Engineer: The target is a Streptomyces DUF3883 domain-containing protein: MPIPFNPDQPEDAPLDRSPGFTAEQVEGKKKPQRRRRGAGYISDPKKRKTIELHAEDHAVAHYEARGWTVEKLGKPYDLRCTRGTEERHVEVKGTTGAPTNVELTINEVLHARDKNNTVALYVVSDIKVDTHTDPYTASEGRVSHYPDWEPAEEDLRPRKYEYRLPDTTG
The starting nanobody, numbered sequentially, is: EVQLVESGGGLVQPGGSLRLSCTASGMISGLILMGWYRQAPGNQRELAATIFSDGSPYYADSVKGRFTISRDKNTVYLQMNSLKPEDTAVYYCHLYPSRTYVGKGNYWGQGTQVTVSS

This is the structural model for those sequences.
């Protein structure tokens, strides 16, 4: 039985971030910039949504061009693609940065590891966002497509834990 | 507003070549892909070839190896070699923009006839 995941926080950890952390490296200098740039975090929800929609459009165009019928779900995965007897579940990730890392929820990992599923990971990187329009617009994008994807444990690094409190001695 | 200008169709003998072109004006950024669909009489419109904004092409199996799609900014070209009677169809230019642009959907050309007959 997959471990249920609480999705309260996944939107707060965007793909585009910069480092600015480790405690050992603060001995005597690290002056963080006044602005919270060190987070590399995209705090503008309109920008995050624009990136997401643009990446989804890329993935839909990719699969439809190859003869798949595409259903946009959002949960438990982004796209359900069918073609004849084939069914593929697609996780879509977008970033304005390079295609080096993506963030996954535990539910996405468990879904991709379930042998009953055929899961693809579709990453659109180098997206350009114009924030001077309303609504924001996006263009470009470089595709990294992993059509039979199962994340290996050694390629994952945890970012957030849910901690179950121990019972108190009573 | 988007304007599409298609050219290059015509009558050709089997084994011949044609080059289609389609120029989009008024939409330079935000295009996810450009391409060509075709429709023979009595059939549904089907993909022939597409090219994505990153230059990656995709071809239907029926044309792979004979057709070459390319893009130069707002113009998409389809080089069609070794044409067969089965390639006879109306060819439609297709633009697929990002939905992040307000007030747009898929854009289709008026179509250009390609006839392959001896």

Analyst: Every structure and interface effect here is a computational prediction, with nothing measured.

Engineer: What do I32->F in the nanobody's CDR1 and Y101->E in CDR3 do together?

Analyst: Computed binding goes down sharply. I32 lay against the target's helical H54, D57 and H58, and Y101 against its strand residues T137 and A138. The variant has no reliable pose, and neither mutation can be blamed separately.

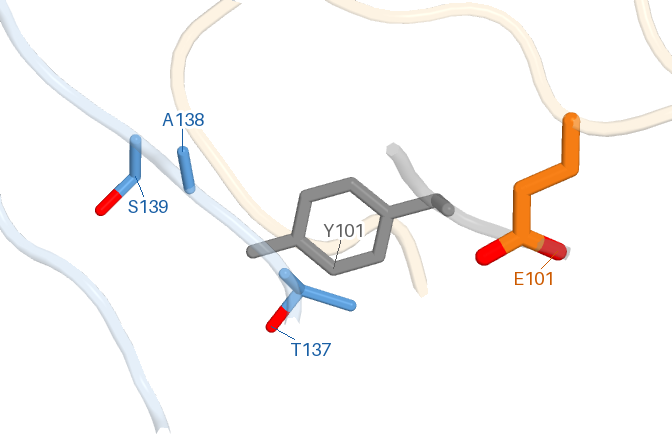
Y101->E overlaid on the earlier pose near T137, A138 and S139, with the old side chain gray, the new orange and target residues blue. Throughout, dashed lines are the polar contacts of just the one model drawn; the text follows the consensus of the predictions, so the two can differ.

Engineer: And S56->D in CDR2?

Analyst: It is predicted to impair binding. Serine had no steady contact, and aspartate only grazes target R66. Without a salt bridge, the added charge may bring little benefit.

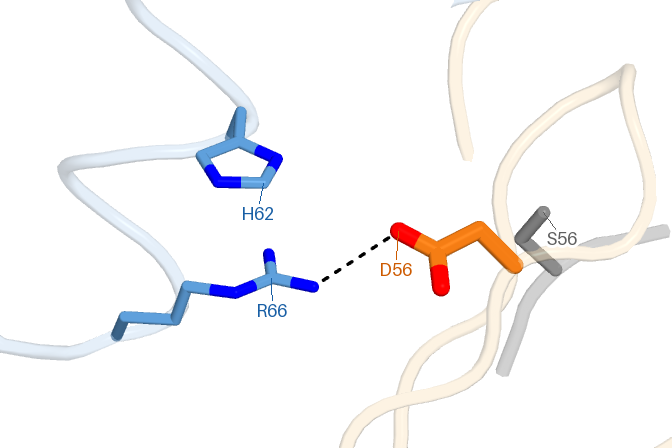
S56->D beside target H62 and R66.

Engineer: What about Y101->N alone?

Analyst: This variant is more likely to bind, by the model, and becomes the reference. Asparagine keeps the packing on target T137 but gives up A138, while binder S98 gains packing on target H54. A ring seems unnecessary beside this strand.

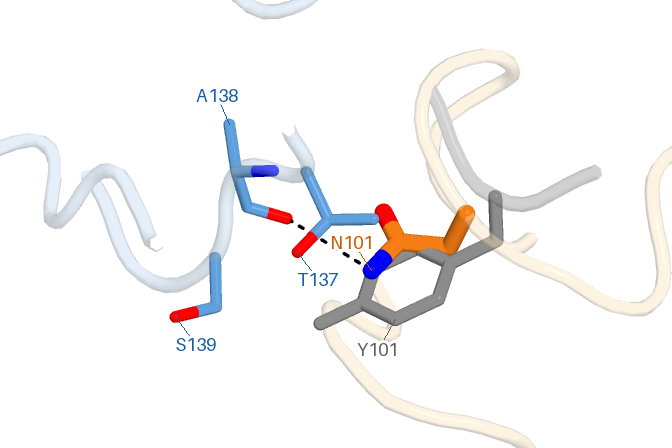
Y101->N near target T137, A138 and S139.

Engineer: How does Y58->W in CDR2 fare?

Analyst: Computed binding falls steeply. Tyrosine rested on target R66, and tryptophan yields no dependable pose. Its larger ring may not fit at this end of the helix.

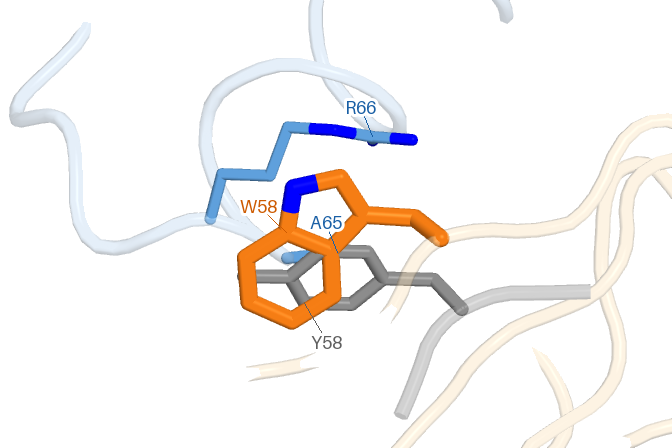
Y58->W beside target A65 and R66.

Engineer: And G30->L in CDR1?

Analyst: The model finds it far less likely to bind. Glycine brushed target H54, A138 and S139, and with leucine the placement is uncertain. The loop may need glycine's small size or backbone freedom.

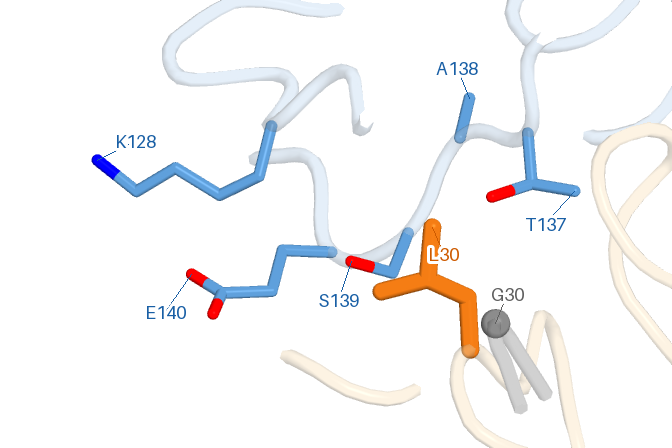
G30->L overlaid on the earlier pose near target T137, A138 and S139.

Engineer: What happens with L33->F in CDR1 plus Y96->G in CDR3?

Analyst: The pair is predicted to impair binding severely. Both original residues pressed on target A61, and Y96 also on D57. No trustworthy pose emerges, and added bulk at 33, the missing ring at 96, or both could be responsible.

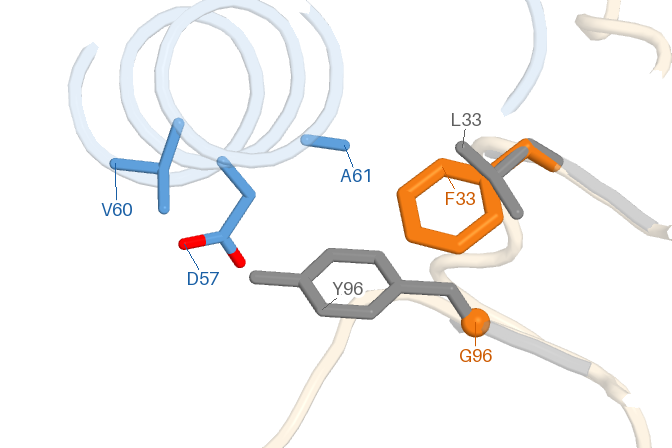
L33->F and Y96->G overlaid on the earlier pose near target D57, V60 and A61.

Engineer: And L33->A?

Analyst: Computed binding goes up greatly, making this the reference. Alanine only skims target A61, where leucine packed, but binder Y96 now reaches target V60. Perhaps the smaller neighbor lets that ring settle against the helix. The gain comes despite losing binder D54's hydrogen bond to the target's V143 backbone and S98's packing on H54.

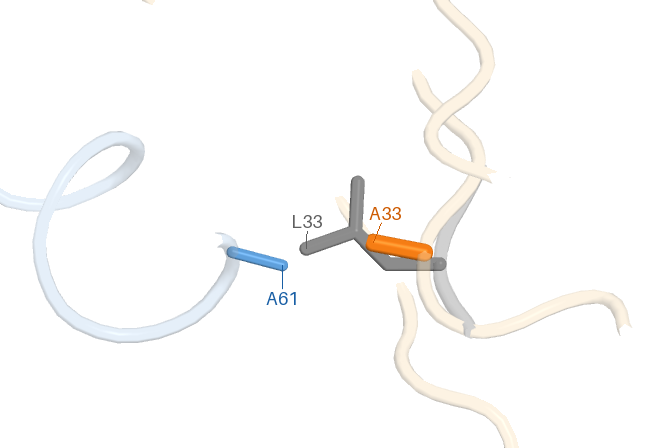
L33->A beside target A61, with the old binder overlaid on the new pose.

Engineer: What about Y96->F with G105->N, both in CDR3?

Analyst: Together they are predicted to improve binding, and both enter the reference. Phenylalanine covers target D57, V60 and A61 as tyrosine did, so the hydroxyl looks dispensable. N105 hydrogen-bonds to D57, where glycine had no steady contact.

Elsewhere, binder Y58 gains packing on target A65, binder K104 no longer sits near the like-charged target K72, and binder R99 loses packing on target L53. The credit cannot be divided between the mutations.

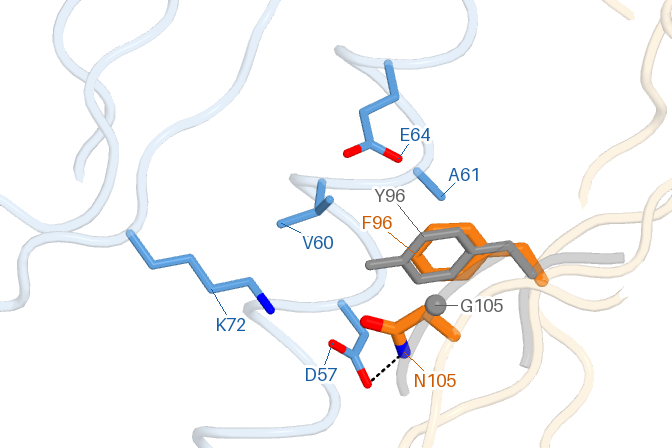
Y96->F and G105->N near target D57, V60 and A61.

Engineer: What does the reversion N101->Y do now?

Analyst: Computed binding is essentially unchanged, so N101 stays. Both residues pack on target T137. Asparagine here also hydrogen-bonds to the A138 backbone, whereas tyrosine packs on A138. Asparagine's earlier advantage apparently depends on the surrounding sequence.

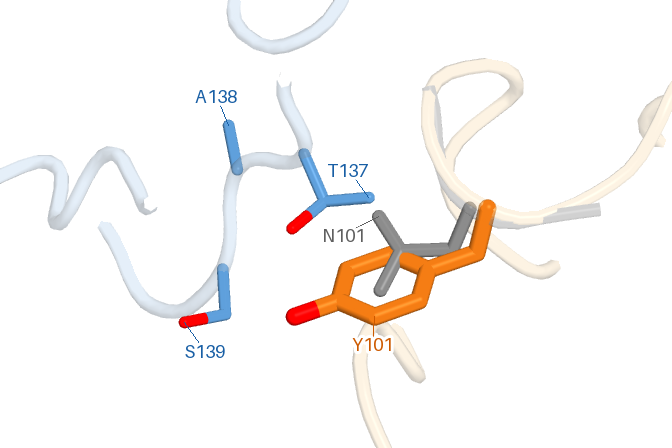
N101->Y near target T137, A138 and S139.

Engineer: And N106->Y in CDR3?

Analyst: It is about equally likely to bind, by the model, and is not kept. Asparagine scarcely met target E64, while tyrosine packs and hydrogen-bonds there, and binder R99 regains contact with target L53. These additions do not explain the flat result.

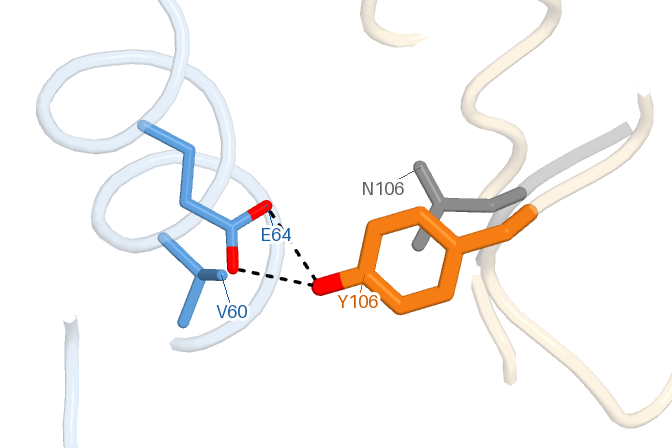
N106->Y near target V60 and E64.

Engineer: How about F96->I with R99->K in CDR3?

Analyst: Computed binding drops heavily. F96 covered the target helix, and R99 formed salt bridges with its E56 and D57. Lysine retains the charge and isoleucine the hydrophobicity, yet no convincing pose results. Either change of shape could matter.

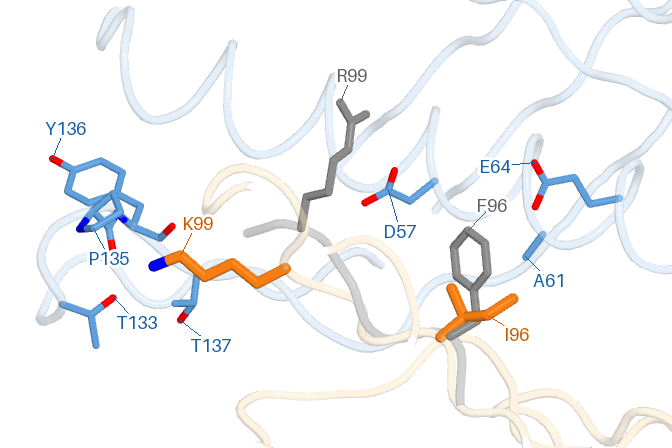
F96->I and R99->K overlaid on the earlier pose near target D57, A61 and E64.

Engineer: And F96->W?

Analyst: The variant is much less likely to bind, by the model. Tryptophan keeps target A61, adds A65 and hydrogen-bonds to E64, but leaves D57 and V60. The bigger ring seems unable to occupy phenylalanine's spot.

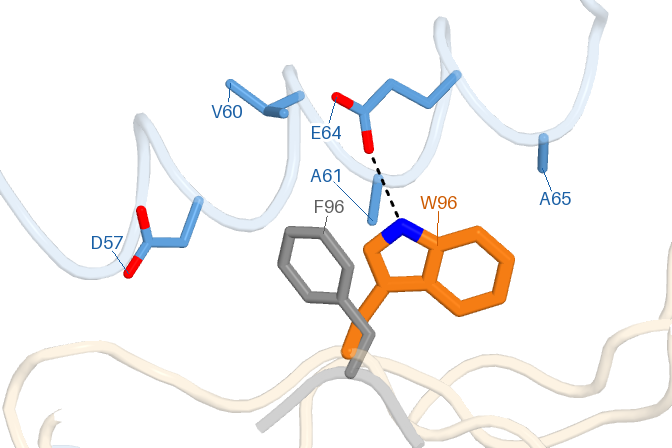
F96->W among target D57, V60, A61, E64 and A65.

Engineer: What does F96->D give?

Analyst: It is predicted to impair binding badly, and the pose is unresolved. Aspartate would replace the ring covering target V60 and A61 with a negative charge near D57 and E64, which probably repel it.

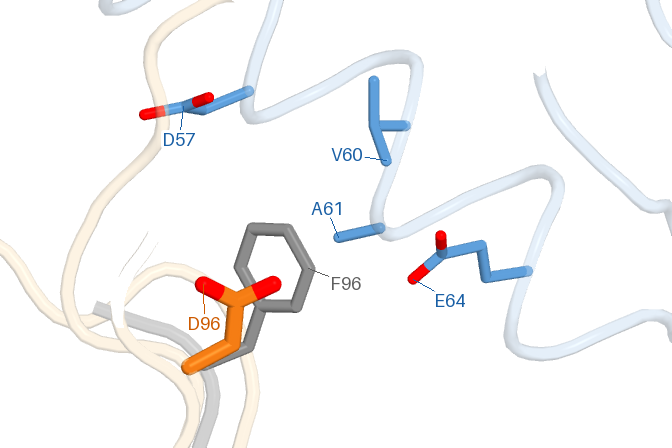
F96->D overlaid on the earlier pose near target D57, V60, A61 and E64.

Engineer: And T100->S in CDR3?

Analyst: Computed binding holds about level, and T100 remains. Threonine packed on target T50, T137 and A138 and hydrogen-bonded to the A138 backbone. Serine makes only glancing contacts, while binder R99 picks up target L53. That may compensate, or threonine's contacts may contribute little.

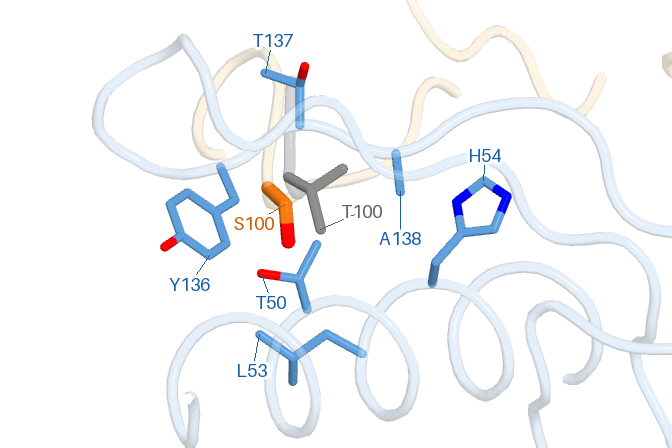
T100->S near target T50, T137 and A138.

Engineer: How does F96->V compare?

Analyst: Computed binding goes down a long way. Valine loses target D57 and V60 and hardly reaches A61, and binder N105's hydrogen bond to D57 disappears. It is probably too short to replace the ring.

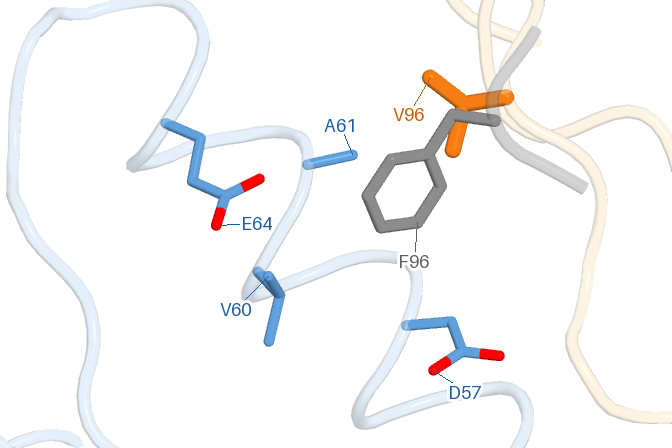
F96->V near target D57, V60 and A61.

Engineer: What about N101->Y with N105->Y?

Analyst: The model makes this variant far less likely to bind. Y101 keeps target T137 but loses the bond to the A138 backbone. Y105 retains a hydrogen bond to target D57, packs on it and adds a bond to K72. Since N101->Y alone was neutral, suspicion falls on Y105 or the combination, though its contacts do not show why.

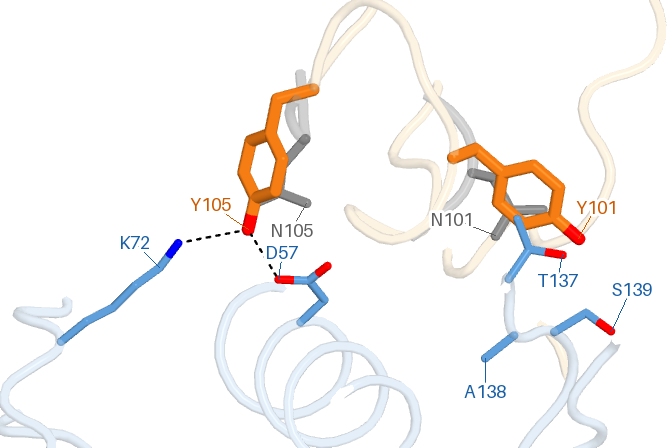
N101->Y and N105->Y near target D57, K72, T137 and A138.

Engineer: And F96->M?

Analyst: A large impairment of binding is predicted. Methionine meets the same target residues, D57, V60 and A61, although binder I32 loses packing on target H54. A flexible chain may support this patch less well than a flat, rigid ring.

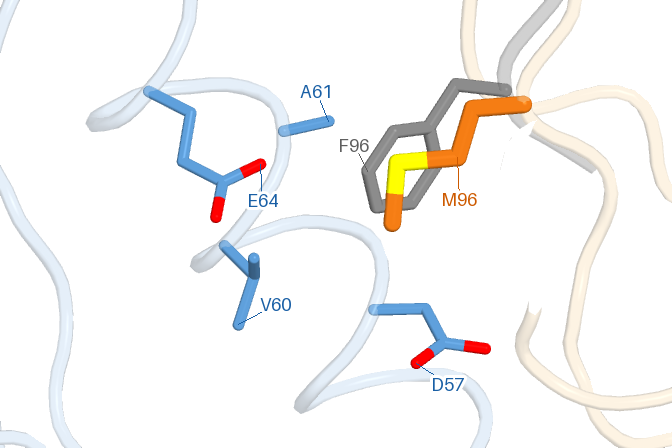
F96->M near target D57, V60 and A61.

Engineer: What happens with R99->G plus N101->Y?

Analyst: Computed binding goes down. Glycine keeps the backbone hydrogen bond to target D57 but loses the packing there and the salt bridges to E56 and D57. Y101 leaves the target strand and just grazes L53. With N101->Y neutral alone, losing arginine is the likelier cause.

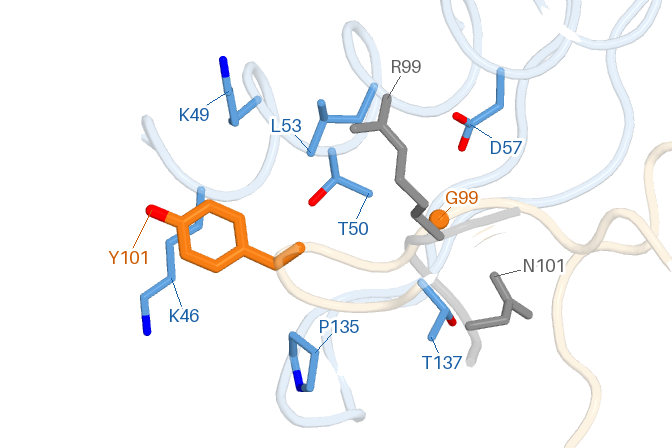
R99->G and N101->Y near target L53, D57 and T137.

Engineer: Which design comes out best overall?

Analyst: The reference carrying L33->A, Y96->F, Y101->N and G105->N. By the model, it is far more likely to bind than the start, and its interface is confidently predicted.

Its sequence is: EVQLVESGGGLVQPGGSLRLSCTASGMISGLIAMGWYRQAPGNQRELAATIFSDGSPYYADSVKGRFTISRDKNTVYLQMNSLKPEDTAVYYCHLFPSRTNVGKNNYWGQGTQVTVSS

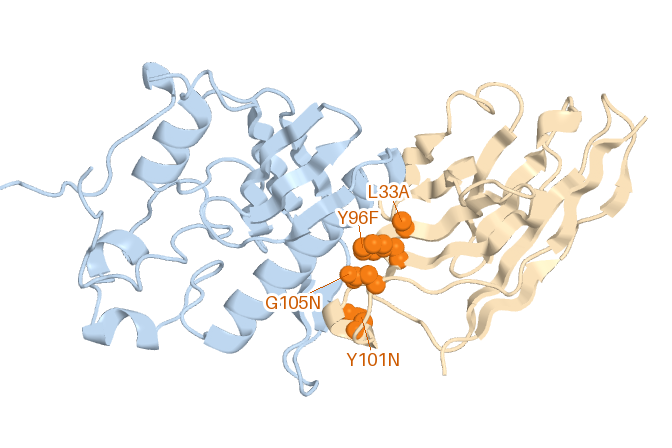
The final complex, with the target pale blue, the binder pale orange and side chains that differ from the start as orange spheres.

Engineer: So what does this target want from a binder?

Analyst: The predictions favor nonpolar cover along its helix, with polar partners for its acidic residues. Binder F96 lies over target D57, V60 and A61, and a six-membered aromatic ring appears to suit that spot, with a small alanine nearby at 33. Binder R99 supplies positive charge to target E56 and D57, and N105 a compact hydrogen-bonding partner for D57.

Binder I32, L47, F52 and Y58 extend the packing from target H54 to R66, and S98 hydrogen-bonds to H54, though their individual importance is mostly untested. Binder positions 100, 101 and 106 are more forgiving, accepting threonine or serine at 100 and asparagine or tyrosine at the others.

The predictions argue against leucine at 30, aspartate at 56, tryptophan at 58, and smaller, larger, flexible or acidic replacements for F96. Tyrosine at 105 and removing R99 also look unfavorable, on evidence from paired mutations. Extra contacts alone do not ensure better predicted binding.